Interviewer: The target is the ferric uptake regulation protein of Ligilactobacillus araffinosus.

Target sequence: MFSMNVKKILQDNDITPTLQRIVILNYLMSSSKHPTADQIFNDINQDQNVTISKATVYNTLNYFIEKNLVIKVMTSKCTQPHYDYFLKPHFHLICSKCGKIIDANYDNFNNDLNHMVLEAQKNEFKVSNESINLYGVCKTCLENDEEDSDN

Starting minibinder: SEAEEEFLEAVAEFDVVLMPFEEGKVDPENIEKAQELLSQMEALANKLPDNPAYTEQYQEYKEIFEEKLSQ

Structure prediction before any mutation:
């Protein structure tokens, strides 16, 4: 059973809450993993009462991106994009070695993002989408590197 | 099955056909395409009686379309 919250979010964004759209958004809102399209397809189709096509997954993700509900996150390790539900502005820490994606935020992040948009407006630049990614090395990979570099 | 795959393709196309309606763009060709897809969903759901989800999904899409036409 899908949450009334999912239907309301879709309706508030002028998206008709079809079953396929509800199922995909609910999956993204419930996931802490930043899944790929293939992972979304496989995980949803393991549910006995719900079957979706790959076309539905890609079409729905693209539509949610157009509506600013979902962002696409690229990693240096994987050629497939990862997808994240964007209910509240946040940014990502992306490990260049293992591809781990960590959600990050702080109290003033949305205000700081708005300042970037205002700076774009001073340059007569219209911002349509924002995505902030910091690329680096996670704790686990740093510990592995230290072991390897003790040569 | 073939019937399930065809149903899912019809559903995928219908979600795309809904997008212009959600933008307030009523196009006779889109209306005709939506009607064709609903007819396909109904026929295919009737071939899949063991899982009521297909009939329920068809009925939901039919109600959505009828609401859009009444606007």
């Amino acid at each position: 059973m899908f949450s009334m919250n999912v239907k309301k979010i879709l309706q508030d964004n002028d998206i008709t809450p079809t079953l396929q759209r509800i199922v995909i958004l609910n999956y993204l809102m419930s996931s802490s993993k930043h899944p790929t399209a293939d992972q979304i397809f496989n995980d949803i189709n393991q549910d006995q009462n719900v079957t979706i096509s790959k076309a539905t997954v890609y079409n729905t993700l693209n539509y949610f991106i157009e509506k600013n509900l979902v962002i696409k996150v690229m990693t240096s390790k994987c050629t497939q994009p990862h997808y994240d539900y964007f209910l509240k502005p946040h940014f990502h820490l992306i490990c260049s070695k293992c591809g781990k994606i960590i959600d990050a935020n702080y109290d003033n992040f949305n205000n700081d993002l708005n300042h970037m948009v205002l700076e774009a407006q001073k340059n007569e630049f219209k911002v349509s989408n924002e995505s902030i990614n910091l690329y680096g090395v996670c704790k686990t990979c740093l510990e592995n590197d230290e072991e390897d570099s003790d040569n | 099955s073939e019937a399930e795959e065809e149903f899912l393709e019809a559903v995928a196309e219908f979600d795309v056909v809904l997008m212009p309606f959600e933008e307030g763009k009523v196009d006779p060709e889109n209306i005709e395409k939506a009607q064709e897809l609903l007819s396909q969903m109904e026929a295919l759901a009737n071939k899949l009686p063991d899982n009521p989800a297909y009939t329920e999904q068809y009925q939901e899409y039919k109600e959505i379309f009828e609401e859009k036409l009444s606007q």

Designer: All structures and outcomes here are computed, with no experiment to confirm them.

Interviewer: What happens with serine in place of the binder's Thr55 and phenylalanine in place of Lys68?

Designer: Predicted binding is about the same, so the start remains the running best. Position 55 makes no lasting contact, and either side chain at 68 only grazes target Thr16.

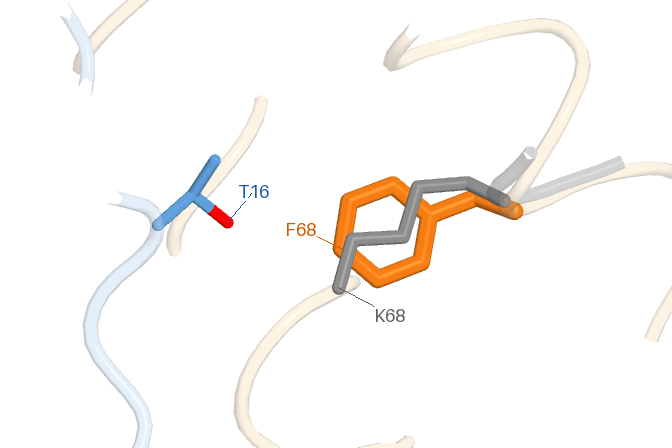
Phenylalanine in place of Lys68 near target Thr16, with the old side chain gray, the new orange and the target blue. Throughout, dashed lines are the polar contacts of just the one model drawn; the text follows the consensus of the predictions, so the two can differ.

Interviewer: And leucine in place of Asp15, with glutamine in place of Glu60?

Designer: The modelled interface deteriorates sharply, leaving no reliable placement. Asp15 hydrogen-bonds to target Thr18 and Arg21, and leucine's greasy side chain may suit that polar spot poorly, though Glu60 changes too.

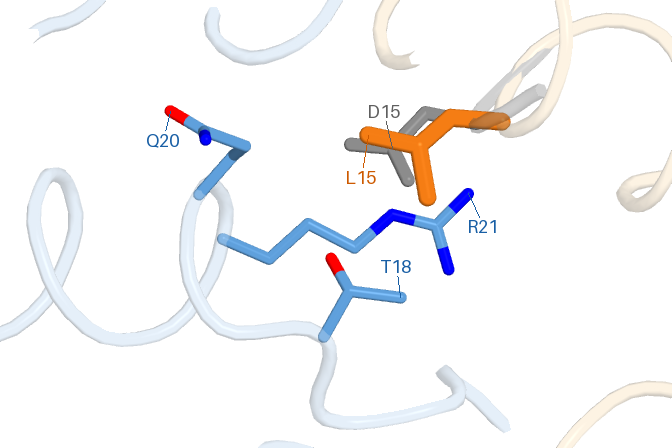
Leucine in place of Asp15, overlaid near target Thr18, Gln20 and Arg21.

Interviewer: What about alanine in place of Val16, leucine in place of Glu22 and phenylalanine in place of Tyr54?

Designer: This variant is far less likely to bind, by the model, and its position is uncertain. Glu22 hydrogen-bonds to target Thr16 and Tyr63 and forms a salt bridge with target Arg21. Leucine can do neither, making it my main suspect.

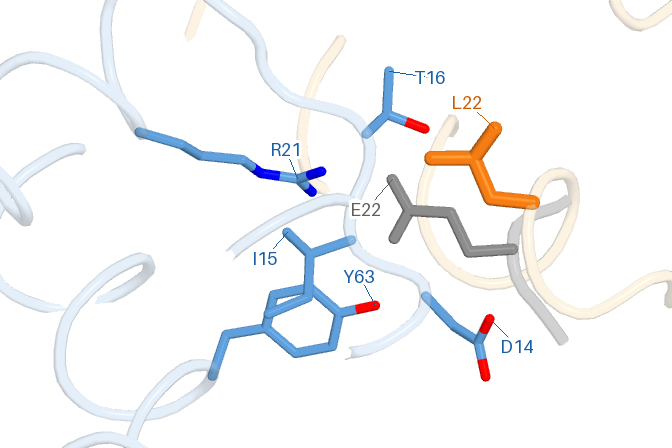
Leucine in place of Glu22, overlaid near target Thr16, Arg21 and Tyr63.

Interviewer: Aspartate in place of Met19, serine in place of Pro49 and asparagine in place of Tyr61?

Designer: Predicted binding is much weaker, with no dependable arrangement. Met19 rests against target Tyr63, and Tyr61 against target Thr18. A short, charged aspartate may be a poor partner for the target's aromatic ring.

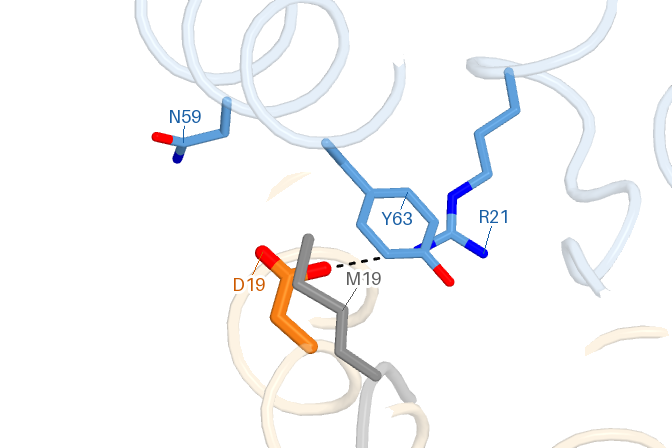
Aspartate in place of Met19 near target Arg21, Asn59 and Tyr63.

Interviewer: How about glutamine in place of Met19, lysine in place of Pro20 and aspartate in place of Tyr61?

Designer: The modelled interface improves, making this the running best. Gln19 still meets target Tyr63, while Asp61 leaves target Thr18. Binder Asp15 also leaves Thr18 and gains a salt bridge to target Arg21, which binder Leu18 now touches. Lys20 makes no lasting contact, but removing proline may steady the first helix.

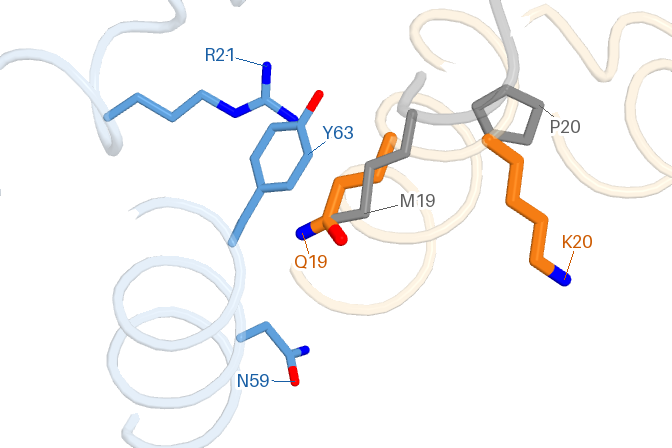
Glutamine in place of Met19 and lysine in place of Pro20, with target Arg21, Asn59 and Tyr63.

Interviewer: From there, glycine in place of Ala12, glutamine in place of Glu22 and aspartate in place of Glu60?

Designer: They are predicted to weaken binding greatly, and the binder finds no convincing position. Glutamine lacks the charge for target Arg21, while glycine removes the methyl against target Ala55 and Thr56 and may loosen the helix.

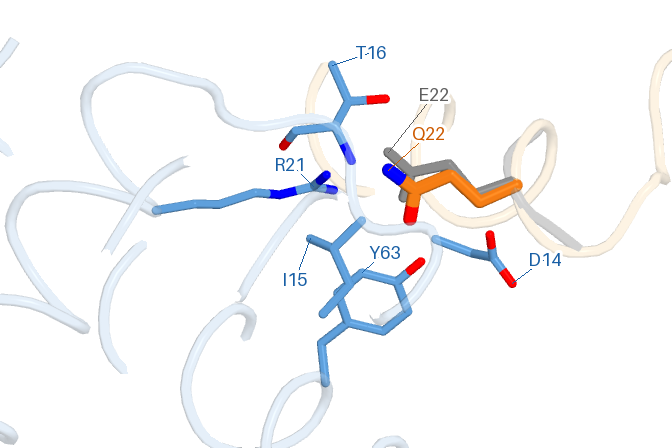
Glutamine in place of Glu22, overlaid near target Thr16, Arg21 and Tyr63.

Interviewer: Glutamate in place of Gln19 and aspartate in place of Glu22?

Designer: Predicted binding is weaker. Asp22 keeps the hydrogen bonds and salt bridge, but Glu19 brings negative charge near target Glu66. Binder Asp15 loses its salt bridge to target Arg21, and binder Leu18 loses contact there too.

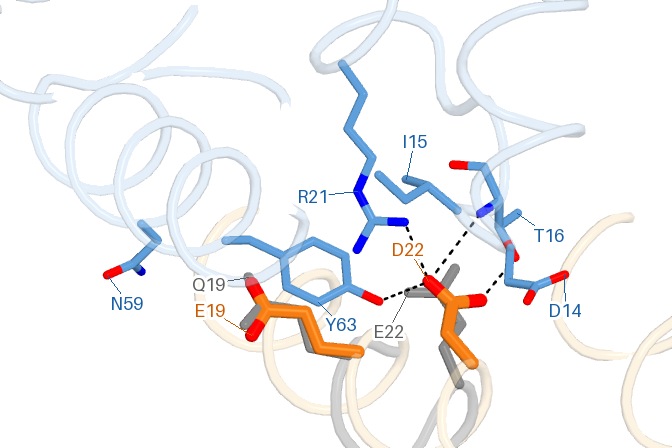
Aspartate in place of Glu22 and glutamate in place of Gln19, with target Thr16, Arg21 and Tyr63.

Interviewer: What of proline in place of Glu4, lysine in place of Glu22 and lysine in place of Glu23?

Designer: The modelled interface deteriorates badly, with no trustworthy placement. Lys23 could relieve repulsion from target Glu66, but Lys22 would face the like charge of target Arg21, and proline may disturb the helix.

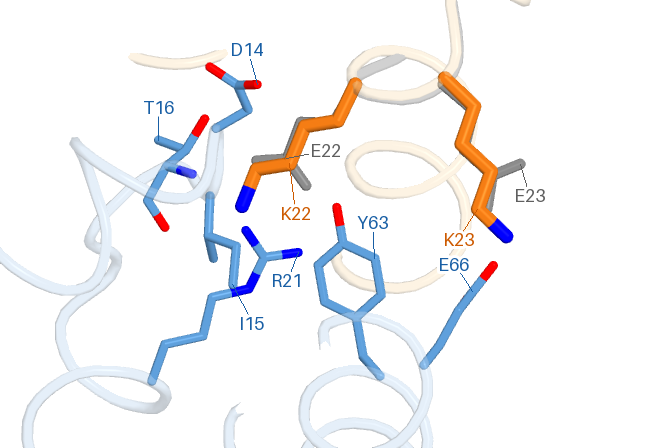
Lysines in place of Glu22 and Glu23, overlaid near target Arg21, Tyr63 and Glu66.

Interviewer: Methionine in place of both Ala53 and Gln57?

Designer: The pair is predicted to strengthen binding and joins the running best. Ala53 has no steady partner, whereas Met53 reaches target Val50 and Thr51. Met57 settles against target Gln20, which Gln57 only brushes. These long, flexible side chains seem to bring the third helix into play: binder Glu60 now meets target Thr18 and hydrogen-bonds to target Leu19's backbone.

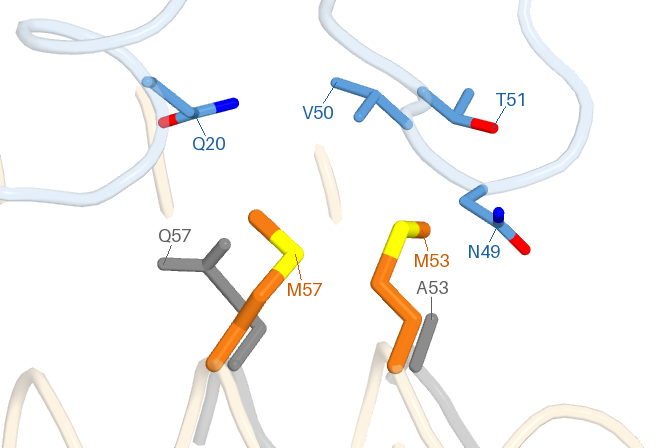
Methionines in place of Ala53 and Gln57, with target Gln20, Val50 and Thr51.

Interviewer: Alanine in place of Asp15 and asparagine in place of Glu60?

Designer: By the model, this variant is much less likely to bind, and cannot be placed reliably. Alanine cannot form the salt bridge to target Arg21, and asparagine may fall short of target Leu19's backbone.

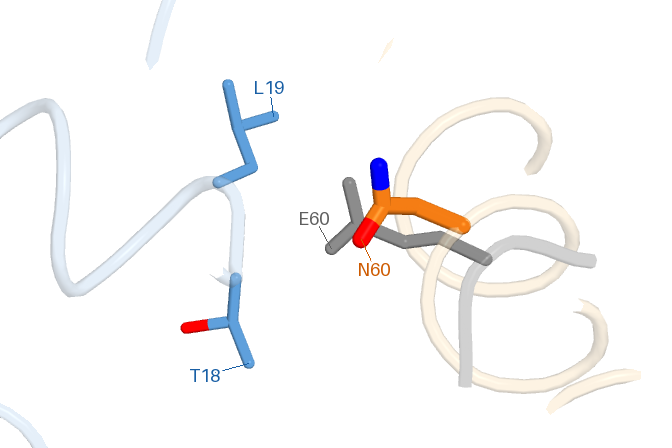
Asparagine in place of Glu60 near target Thr18 and Leu19.

Interviewer: Valine in place of Leu18, aspartate in place of Glu22 and glutamine in place of Lys68?

Designer: The modelled interface deteriorates. The smaller Val18 loses target Arg21, and Gln68 drops a hydrogen bond that Lys68 now makes to target Thr16. Asp22 keeps its polar partners, but binder Asp15 again loses its salt bridge.

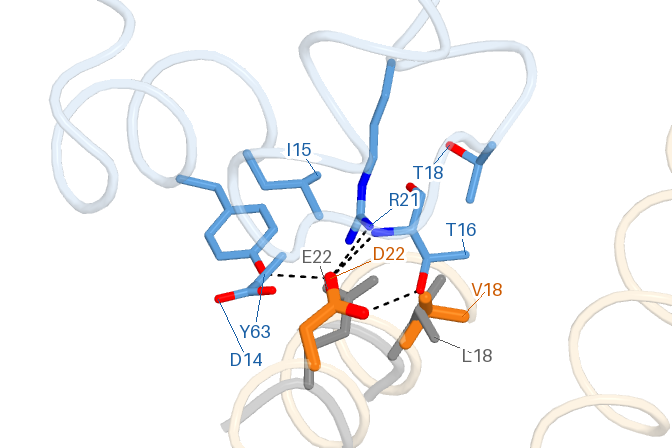
Aspartate in place of Glu22 and valine in place of Leu18, with target Thr16, Arg21 and Tyr63.

Interviewer: Lysine in place of Glu4 and leucine in place of Val16?

Designer: Predicted binding is stronger, and both carry forward. Lys4 lies against target Thr51, where Glu4 has no steady contact. Leu16 nestles against target Asn59, which valine only skims. Extra reach plausibly helps at both sites.

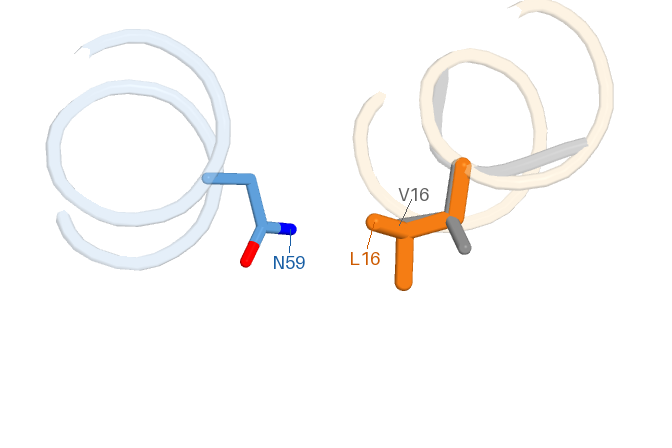
Leucine in place of Val16 beside target Asn59.

Interviewer: Isoleucine in place of Leu8, arginine in place of Gln19 and aspartate in place of Glu60?

Designer: These are predicted to weaken binding substantially. Ile8 keeps target Thr51 and Ile52 and adds Ser53. Arg19 hydrogen-bonds to target Asn59's backbone but brings positive charge near target Arg21, and the shorter Asp60 loses the hydrogen bond to target Leu19. Those costs may outweigh the gains.

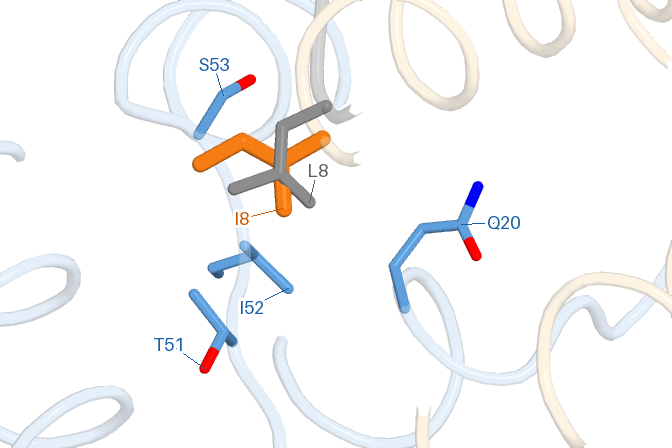
Isoleucine in place of Leu8, with target Thr51, Ile52 and Ser53.

Interviewer: Phenylalanine in place of Tyr54, phenylalanine in place of Lys68 and alanine in place of Ser70?

Designer: The variant is more likely to bind, by the model, and becomes the running best. The contacts don't explain why: Phe54 and Ala70 have no steady target partner, and Phe68, like lysine, just skims target Thr16.

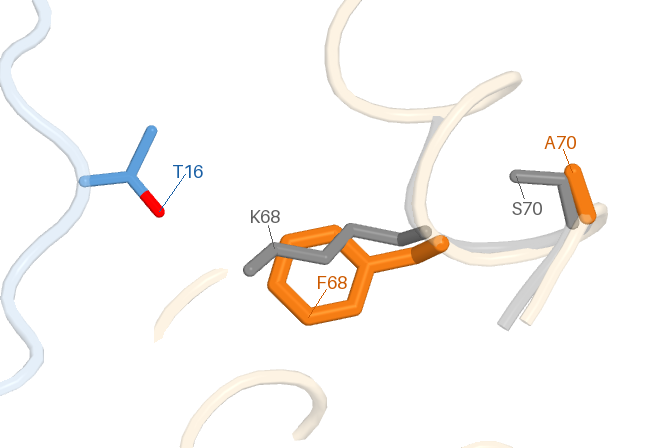
Phenylalanine in place of Lys68 and alanine in place of Ser70, with target Thr16.

Interviewer: Methionine in place of Gln19, aspartate in place of Glu22 and threonine in place of Ile64?

Designer: Predicted binding is weaker. Met19 adds target Asn59 and Asp22 keeps its polar bonds, but the smaller Thr64 largely loses target Thr16. Binder Lys4, Leu18 and Met57 also lose contacts, suggesting a shifted fit.

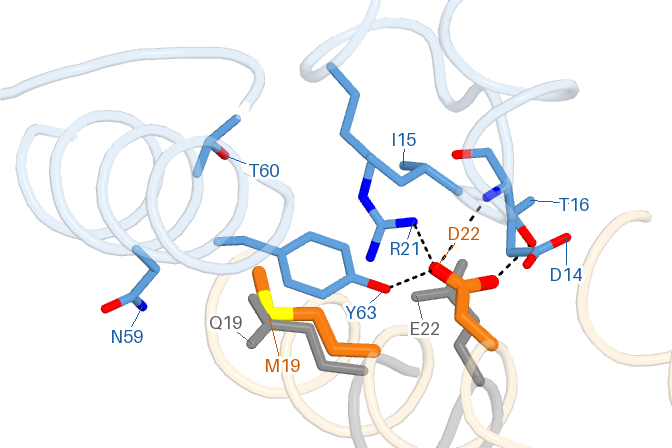
Aspartate in place of Glu22 and methionine in place of Gln19, with target Arg21, Asn59 and Tyr63.

Interviewer: Tyrosine in place of Gln19, lysine in place of Glu22 and tyrosine in place of Phe68?

Designer: The modelled interface deteriorates severely, with no credible placement. Lysine again reverses the charge facing target Arg21, a likely cause, though the tyrosines' effects cannot be separated out.

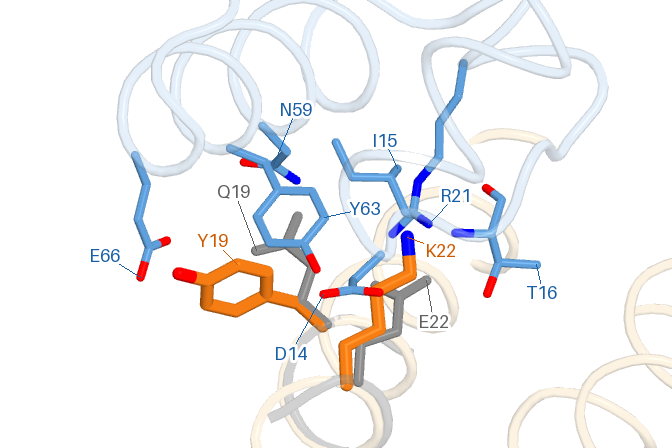
Lysine in place of Glu22 and tyrosine in place of Gln19, overlaid near target Arg21, Tyr63 and Glu66.

Interviewer: Which design comes out best overall?

Designer: The variant that adds Phe54, Phe68 and Ala70, carrying forward Lys4, Leu16, Gln19, Lys20, Met53, Met57 and Asp61. Its predicted binding is far stronger than the start's, and its interface is modelled with confidence.

Final sequence: SEAKEEFLEAVAEFDLVLQKFEEGKVDPENIEKAQELLSQMEALANKLPDNPMFTEMYQEDKEIFEEFLAQ

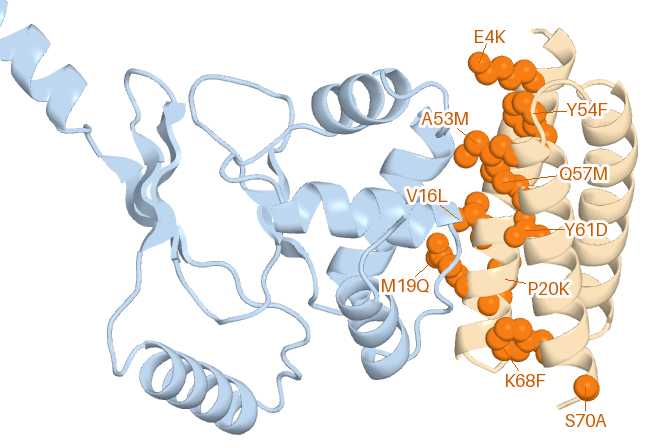
The final complex, with the target pale blue, the binder pale orange and changed side chains as orange spheres.

Interviewer: What does this target want from a binder?

Designer: The predictions favor acidic side chains around target Arg21: binder Asp15, and Glu22, which also hydrogen-bonds to target Thr16 and Tyr63. They favor neutral glutamine at binder position 19 against target Tyr63, and full-length Glu60 reaching target Leu19's backbone.

Around these, they favor nonpolar bulk: binder Leu8 at target Thr51, Leu16 at Asn59, Leu18 at Arg21, Met53 at Leu19 and Val50, Met57 at Gln20, and Ile64 at Thr16.

They disfavor replacing the binder's Asp15, Glu22 or Glu60, or putting a charge at 19. Even aspartate at 22 appears only in variants with weaker predicted binding. These edits always come with others, so each individual effect remains an inference.